The target is a bacterial four-helix bundle protein, and the binder is a 93-residue minibinder.

Target sequence: MADFKKLLVWQKAHALALETHRVATGIRGGEYLSLRSQLIRAAMSIPANIVEGRSQESRREFARYLRIAVNSASELEYHLITARDIGVLSQADSLALLGKLIEVRKMLHGLLNYARGPSSPGEPATPPTNPPGP

Starting binder sequence: MKEAFEILENEEKVEELIEKHGAESKIELLYHLSNKYGIGQKALAPFAGAEDISEGLEEAKEYYEENKDKFSEEVKEQKEELIALAEILEKFE

The predicted pose of the binder on its target:
């Protein structure tokens, strides 16, 4: 029986969602209720779609839910940048949450490519490299 | 690979590394070592969605065997390196 709590990608996405909730509750003012709610909704959507995708029987269906999770990560990024730029989220908080989001997004993209397989476009054979300096 | 493999020869060192790096599982440790030493990062994906390192390893090996003709030599080497590291971690209880 699958236990989503054992999945590293879920654990990281869950931690991001909890941290986003903690930070979002610090946003004060009735005019910001919608932003606060959208931050939390986008953040919670990521681990929820990982759980839903994990319960699927096929790699194709798993990939579909992982794409939804990736879309939610992009939505969360937008809301974090917005909250920072209008001044209700500190630069430090926004950078910390964006860093965690980047980690989760990397895991999601890797897992999405794995679920689709190399016969799908997306598994690079030889990605471009930037050579290290001398 | 060298330092990571040498460290993993000892069960006490594996447990110490889990505590030292705040890792809660062998999969989290695998991710940490892969990132720290640049070992096979392109092969990590099956482990992110696995319940334990044995499941991740089975899936990584299956994926590799099913698709290796489609990988570059660099990608094959990276996947083989990570599989080897995961096999070492799997042996440590």
């Amino acid at each position: 029986m699958a236990d989503f709590k054992k999945l590293l990608v879920w654990q990281k996405a869950h931690a991001l969602a909890l941290e986003t909730h903690r930070v979002a509750t610090g946003i004060r003012g009735g005019e910001y209720l919608s932003l606060r709610s959208q931050l939390i909704r986008a953040a919670m959507s990521i681990p929820a779609n990982i759980v839903e995708g994990r319960s699927q029987e096929s790699r194709r269906e798993f990939a579909r839910y992982l794409r939804i999770a990736v879309n939610s990560a992009s939505e969360l990024e937008y809301h974090l940048i917005t909250a920072r730029d209008i001044g209700v989220l500190s630069q430090a908080d926004s950078l910390a949450l964006l860093g965690k989001l980047i980690e989760v997004r990397k895991m999601l993209h890797g897992l999405l490519n794995y679920a689709r397989g190399p016969s799908s476009p997306g598994e690079p054979a030889t990605p471009p490299t930037n050579p290290p300096g001398p | 690979m060298k330092e990571a493999f040498e460290i993993l020869e000892n069960e006490e060192k594996v447990e110490e590394l889990i505590e030292k790096h705040g890792a809660e599982s062998k999969i989290e440790l695998l991710y940490h070592l892969s990132n720290k030493y640049g070992i096979g990062q392109k092969a990590l994906a099956p482990f992110a969605g696995a319940e334990d390192i044995s499941e991740g390893l089975e899936e990584a090996k299956e994926y590799y065997e099913e698709n290796k003709d489609k990988f570059s030599e660099e990608v094959k080497e990276q996947k083989e390196e990570l599989i080897a590291l995961a096999e070492i971690l799997e042996k440590f209880e």

Nothing here was measured in a laboratory: the structures, and the call on every swap, come from a structure prediction model's own judgement of the interface.

The first mutant carried two swaps in the starting binder, which served as the parent sequence: P46→K in helix 4 and N67→V in helix 5. P46 had rested against the target's Y114, and N67 against its P118. In this double variant, predicted recognition of the target was far poorer than in the parent sequence, which was therefore kept. The model could not place the mutant reliably, so no new contacts can be read. Lysine's charge may suit the aromatic Y114 less well than proline did, but the pair cannot be separated.

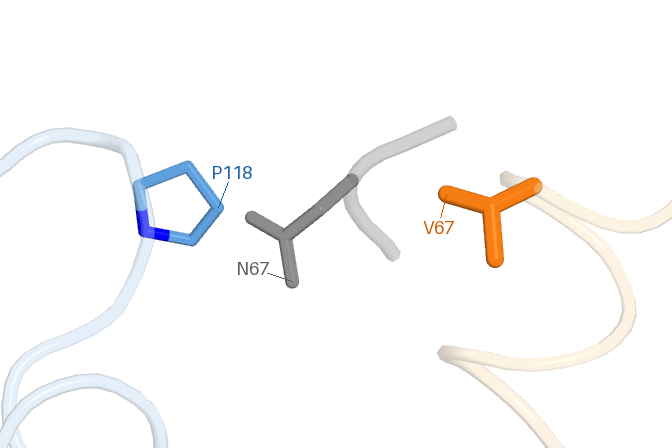
The N67→V swap laid onto the earlier pose, with the old side chain in gray, the new one in orange and the target's P118 in blue. Here and below, any dashes link polar atoms that lie close in one sampled model; the description keeps to bonds found in a majority of the models.

The next mutant combined E55→G in helix 5 with K79→I in helix 6. E55 had formed a salt bridge with the target's R54, while K79 had no lasting contact with the target. Per the model, the pair probably impaired recognition of the target, and the parent sequence stayed. Again there was no trustworthy pose. Glycine has no side chain with which to answer R54's positive charge, which may be part of the reason.

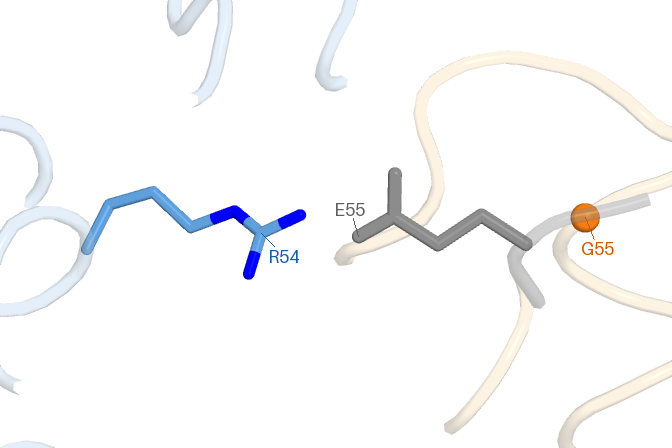
The E55→G swap, shown with the target's R54.

A single swap followed: A50→I, in the loop after helix 4. A50 had only grazed the target's K6 and L7. With the parent sequence as the baseline, the swap was predicted to lower affinity for the target by a wide margin, so it was dropped. The mutant's placement was too uncertain to interpret. Isoleucine is much bulkier than alanine, and there may be no room for it here.

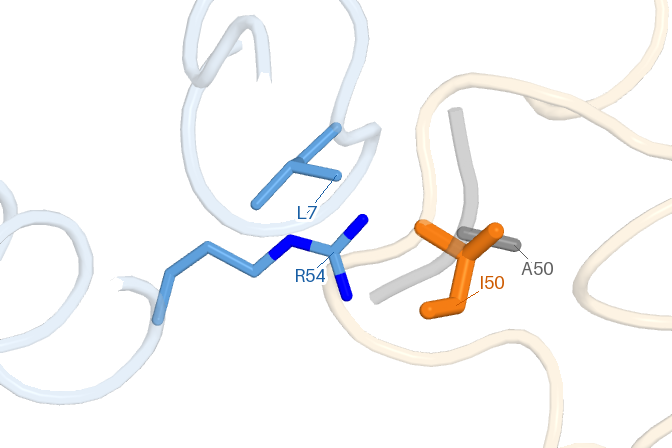
The A50→I swap laid onto the earlier pose, with the target's L7 and R54.

One position earlier, at the end of helix 4, came G49→W. G49 had touched the target through its backbone, which hydrogen-bonded to R54. In the W49 variant, predicted recognition of the target was improved over the parent sequence, and W49 was carried forward. The backbone bond survived, and the new side chain packed against the target's L7, V9, I50, G53, R54, F62 and L111. E55's salt bridge with R54 was lost. A large aromatic side chain probably suits this mostly greasy surface, where glycine offered nothing.

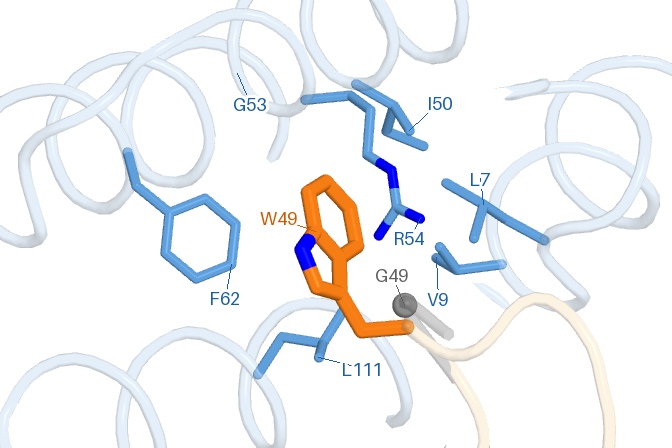
The G49→W swap, with the target's L7, V9, I50, G53, R54, F62 and L111.

With W49 now in the parent sequence, the next mutant tested E28→Y in helix 3. E28 had lain against the target's L8 and K12 and formed a salt bridge with K12. Per the model, E28→Y probably impaired recognition of the target, and E28 was retained. Y28 still met L8 but lost K12. New contacts appeared elsewhere, from the binder's Q41 to the target's K106 and M107, and from W49 to Y114. They evidently did not compensate, perhaps because tyrosine carries no negative charge to pair with K12.

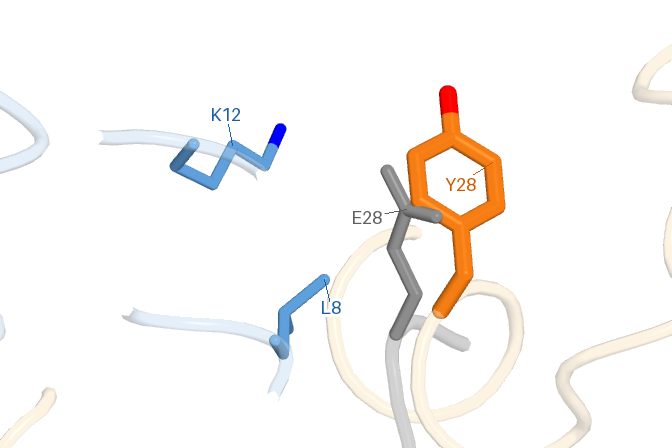
The E28→Y swap, with the target's L8 and K12.

E28 changed again in the next mutant, this time to arginine, together with P46→A in helix 4. E28 still had its salt bridge with the target's K12, and P46 its contact with Y114. With the parent sequence as the baseline, the pair was predicted to lower affinity for the target greatly, and neither swap was kept. No dependable pose emerged. Arginine would set a positive charge near the positive K12, a plausible source of repulsion, though the smaller A46 may share the blame.

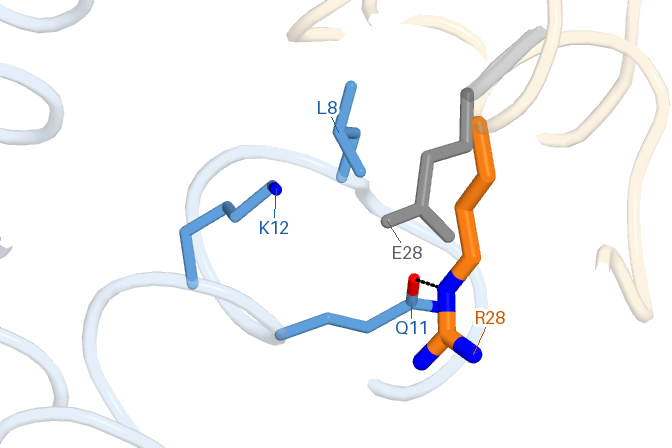
The E28→R swap, with the target's L8, Q11 and K12.

F71→R was tried alone, in the loop after helix 5, where F71 had packed against the target's P118. In the R71 variant, predicted recognition of the target was far poorer than in the parent sequence, so F71 stayed. The binder shifted on the target, R71 found no lasting partner, and the binder's V75 moved against P118 instead. A charged side chain is probably a poor replacement for an aromatic one beside a greasy proline.

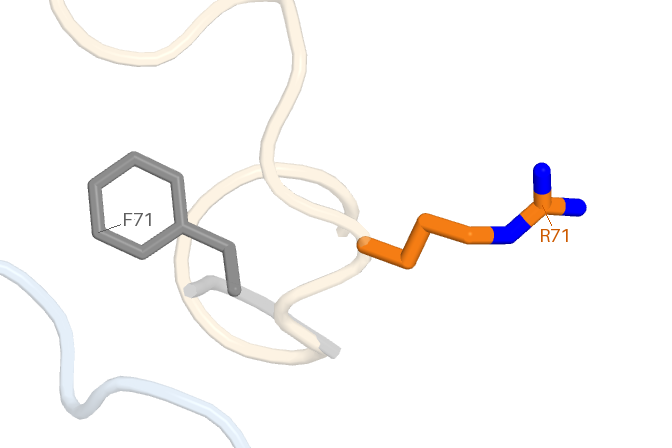
The F71→R swap, with the old binder laid onto the new pose; no target residue is close enough to be drawn.

Another mutant paired E51→L, in the loop after helix 4, with K70→V in helix 5. E51 had hydrogen-bonded to the backbone of the target's D3, leaned on K6 and formed a salt bridge with R54. K70 had packed on P118 and bonded backbone to backbone with G122 and E123. Per the model, the two swaps together probably impaired recognition of the target severely, and the parent sequence was unchanged. No reliable pose was found. Leucine cannot make E51's polar and charged contacts, which may explain part of the loss.

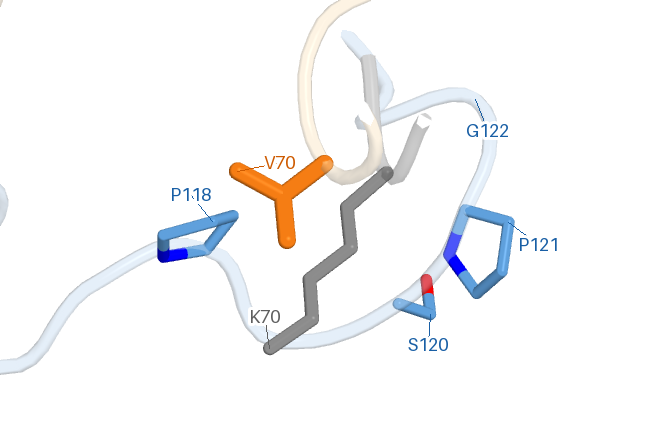
The K70→V swap laid onto the earlier pose, with the target's P118, S120, P121 and G122.

The next mutant joined A48→L in helix 4 to V75→E in helix 6. A48 had met the target through a backbone hydrogen bond with V9, and V75 had no steady contact. With the parent sequence as the baseline, the pair was predicted to raise affinity for the target, and both swaps were carried forward. L48 packed against the target's L8, M107 and L111, while E75 still touched nothing lasting. The binder's Y31 also gained a hydrogen bond to E103. Leucine's greasy side chain plausibly helped, but E75's share is unknown.

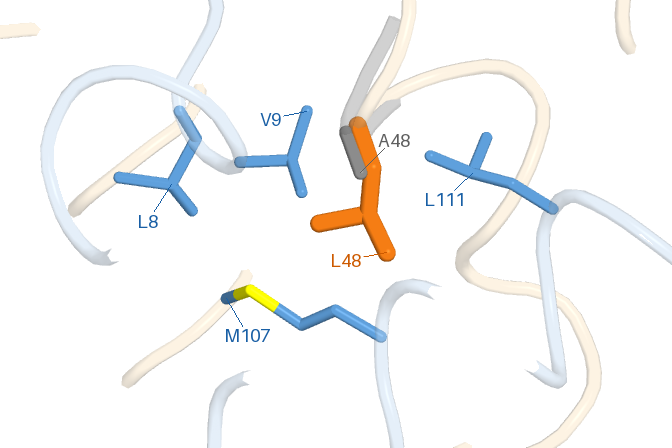
The A48→L swap, with the target's L8, V9, M107 and L111.

P46→D came next, on its own. P46 was still packed against the target's Y114. In the D46 variant, predicted recognition of the target was poorer than in the parent sequence, so P46 remained. D46 kept touching Y114, but the neighboring A45 exchanged L111 and Y114 for G110, and E55 lost its salt bridge with R54. A negative charge is probably less at home than proline against an aromatic ring.

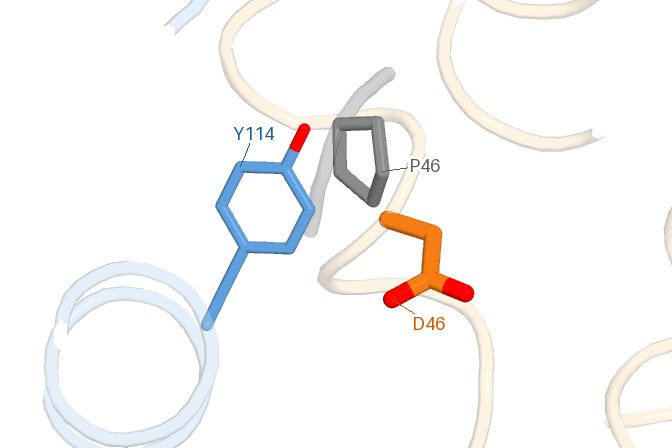
The P46→D swap, with the target's Y114.

Two helix 5 swaps were then combined, E55→Y and E59→P. E55 had its salt bridge with the target's R54, and E59 made slight contact with Y114. Per the model, the pair probably impaired recognition of the target badly, and it was rejected. Y55 just reached the target's P128, P59 packed there too, and E51 lost its contacts with A2 and D3. Proline tends to disrupt helices and tyrosine cannot replace E55's charge; either could be responsible.

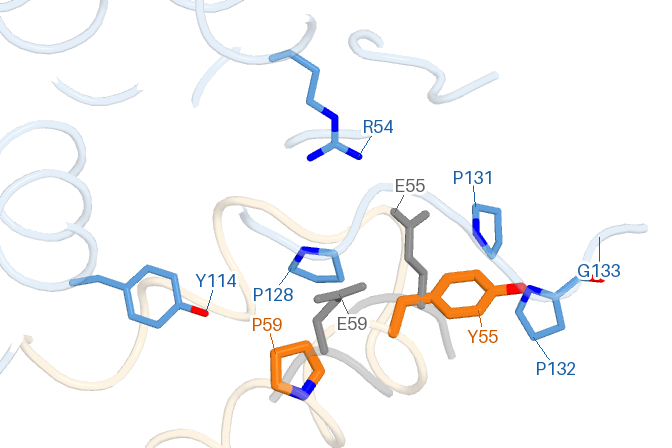
The E55→Y and E59→P swaps, with the target's R54, Y114, P128, P131, P132 and G133.

The following mutant held E51→D and Y63→G. E51 had touched the target's A2, D3 and K6, with a hydrogen bond to D3's backbone and a salt bridge with R54. Y63, in helix 5, had packed on Y114, G117 and P118. With the parent sequence as the baseline, the double swap was predicted to lower affinity for the target strongly, and it went no further. D51 kept K6 and R54 but lost A2 and D3, while G63 touched nothing steadily. Aspartate is shorter and glycine lacks a side chain, so both may have contributed.

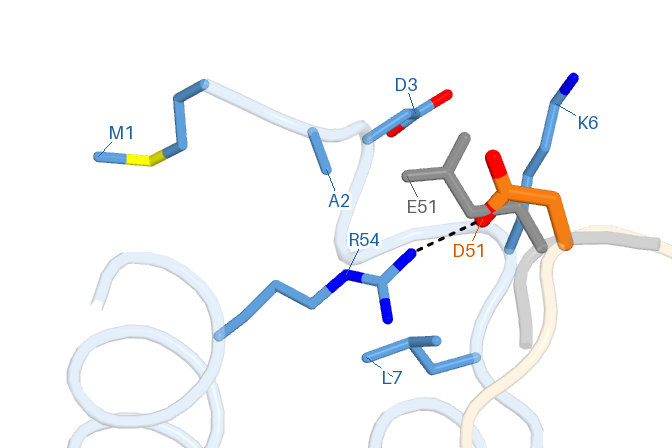
The E51→D swap, with the target's M1, A2, D3, K6, L7 and R54.

E51→D returned in another mutant, now beside P46→A. The old residues had the contacts already described: P46 with the target's Y114, and E51 with A2, D3, K6 and R54. In this variant, predicted recognition of the target was much poorer than in the parent sequence, which stood. The binder shifted, A46 lost Y114, and D51 kept A2 and R54 but not D3 or K6. Y31 also lost E103. Both new side chains are smaller, which may have loosened this edge, but their effects cannot be separated.

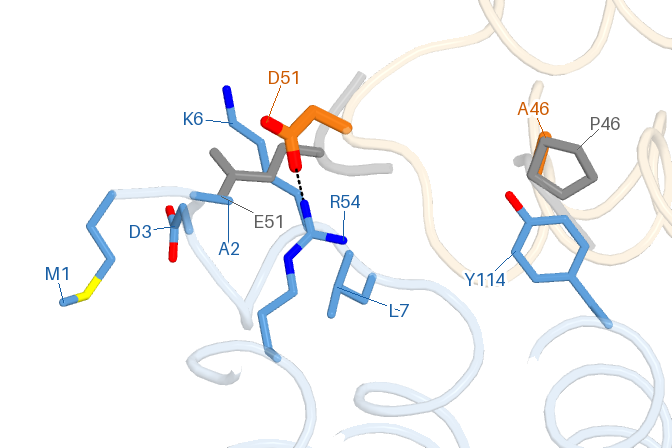
The E51→D and P46→A swaps, with the target's M1, A2, D3, K6, L7, R54 and Y114.

Next, both recently introduced helix 4 residues changed at once: L48→I and W49→I. L48 had packed on the target's L8, M107 and L111, and W49 on its broad set of neighbors around R54, F62 and L111. Per the model, the pair probably enhanced recognition of the target, and both isoleucines joined the parent sequence. I48 gained V9 as a neighbor and backbone hydrogen bonds with L8 and V9. I49 kept its backbone bond to R54 and packed on R54, F62 and L111, fewer residues than W49 had reached. E51's salt bridge with R54 disappeared. Contact numbers therefore don't explain the gain, although both side chains remained greasy.

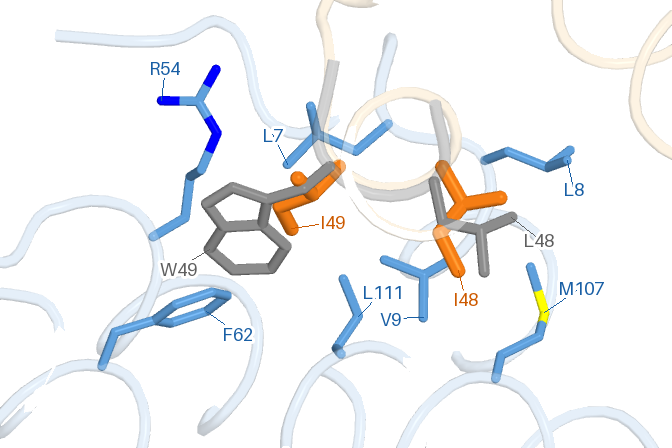
The W49→I and L48→I swaps, with the target's L7, L8, V9, R54, F62, M107 and L111.

The next mutant reversed one of these, I48→L, and added K42→D in the loop before helix 4. I48 had the contacts just described, and K42 had no steady one. With the parent sequence as the baseline, the pair was predicted to keep affinity for the target about level, so the parent sequence was retained. L48 kept its backbone bonds and its packing on M107 and L111, and D42 stayed free of the target. Leucine and isoleucine are similar in size and greasiness, which fits the small effect.

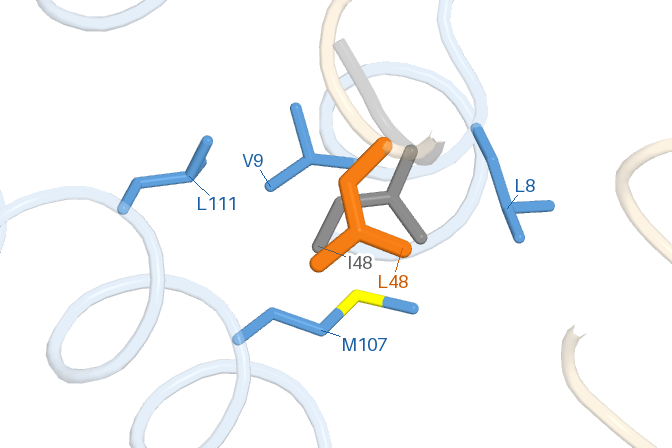
The I48→L swap, with the target's L8, V9, M107 and L111.

Q41→K, in the same loop, was then paired with N67→Y in helix 5. Q41 had made faint contact with the target's K106, and N67 had packed on P118. In this variant, predicted recognition of the target was about equal to that of the parent sequence, which was left alone. K41 lost its faint contact. Y67 stayed on P118 and added a hydrogen bond to R59, but Y63 lost P118, a possible reason for the lack of net gain.

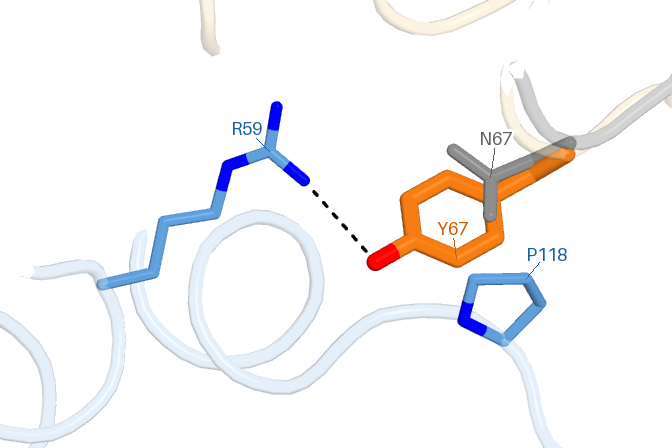
The N67→Y swap in the mutant that also carries Q41→K, with the target's R59 and P118.

N67→Y appeared again, now with K42→D. N67 had its contact with the target's P118, and K42 had none that lasted. Per the model, the pair probably left recognition of the target more or less intact, and neither swap was adopted. Y67 again packed on P118 and hydrogen-bonded to R59, while D42 remained without a partner. The added bond brought no visible benefit, and the contacts don't say why.

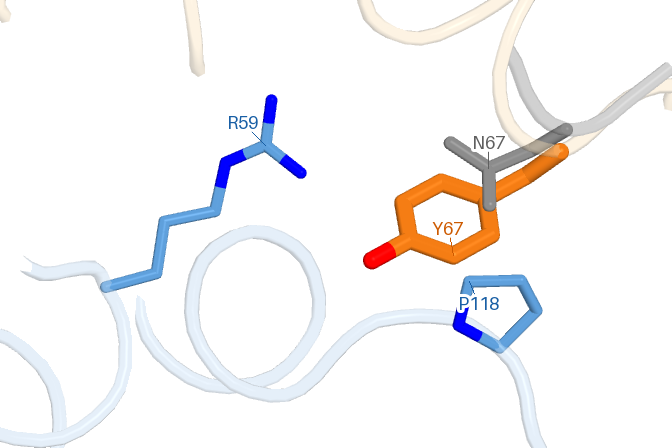
The N67→Y swap in the mutant that also carries K42→D, with the target's R59 and P118.

N67→Y was also tested alone, again replacing a residue that packed on the target's P118. With the parent sequence as the baseline, it was predicted to keep affinity for the target roughly unchanged, so N67 stayed. Y67 packed on G117 and P118, this time without the bond to R59, though the binder's E66 formed a salt bridge with R59. Asparagine and tyrosine can both lie against P118, so this spot seems tolerant of either.

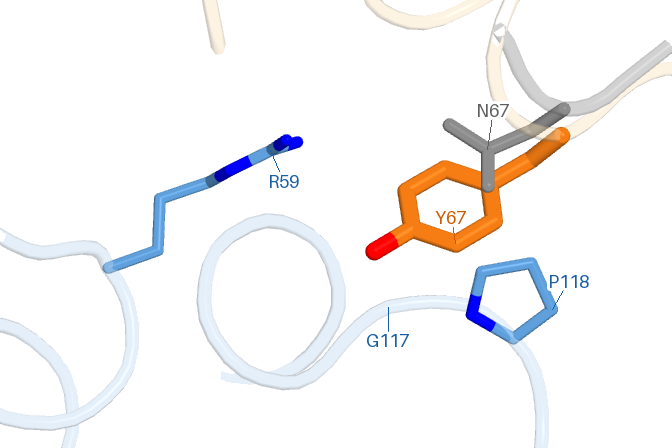
The N67→Y swap on its own, with the target's R59, G117 and P118.

Another mutant combined I18→K in helix 2 with I48→L in helix 4. I18 had no steady contact with the target, while I48 had its backbone bonds to L8 and V9 and packed on L8, V9, M107 and L111. In this variant, predicted recognition of the target was about equal to that of the parent sequence, which was kept. K18 stayed clear of the target. L48 held its backbone bonds but packed only on M107, while I49 gained L7. That gain may have offset the thinner packing.

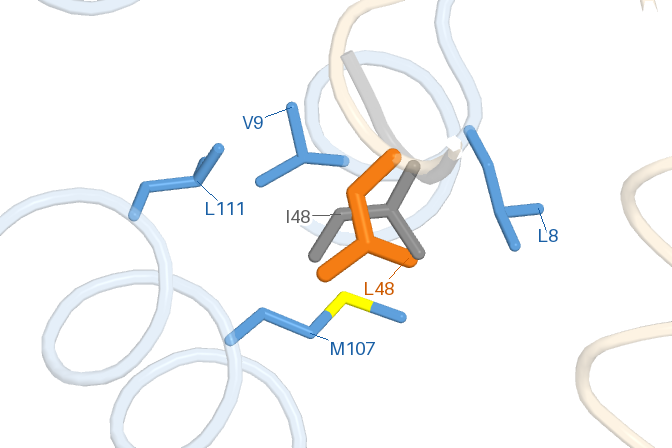
The I48→L swap in the mutant that also carries I18→K, with the target's L8, V9, M107 and L111.

The overall best was therefore the parent sequence with I48, I49 and E75, predicted to be far better than the starting binder.

Final binder sequence: MKEAFEILENEEKVEELIEKHGAESKIELLYHLSNKYGIGQKALAPFIIAEDISEGLEEAKEYYEENKDKFSEEEKEQKEELIALAEILEKFE

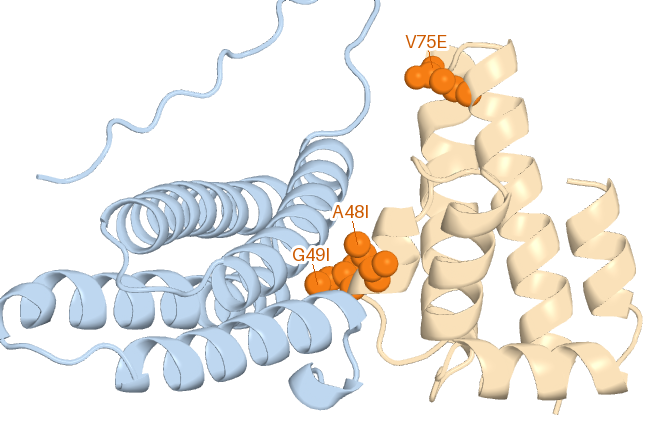
The whole final complex, with the target in pale blue, the binder in pale orange and the side chains that differ from the start as orange spheres.

What this target seems to want, as far as the predictions go, is a greasy center with a charged and aromatic rim. Positions 48 and 49 of the binder carry the center, facing the target's L8, V9, M107, L111, F62 and R54. Isoleucine or leucine is favored at 48. At 49, tryptophan was favored over glycine, and isoleucine did better still when it arrived with I48. Bulk is not welcome everywhere, since isoleucine at 50 was strongly disfavored.

Around that center, the predictions favor glutamate at 28, facing K12, and proline at 46 and phenylalanine at 71, facing Y114 and P118. Position 67 accepts asparagine or tyrosine. Glutamate at 51 and 55 and tyrosine at 63 also look worth keeping, but they were only changed alongside other residues, so that advice is less certain. The same doubt covers K70 and any benefit from E75. The swaps to avoid are a charge in place of F71 or P46, the loss of E28's negative charge, and, more tentatively, shortening E51.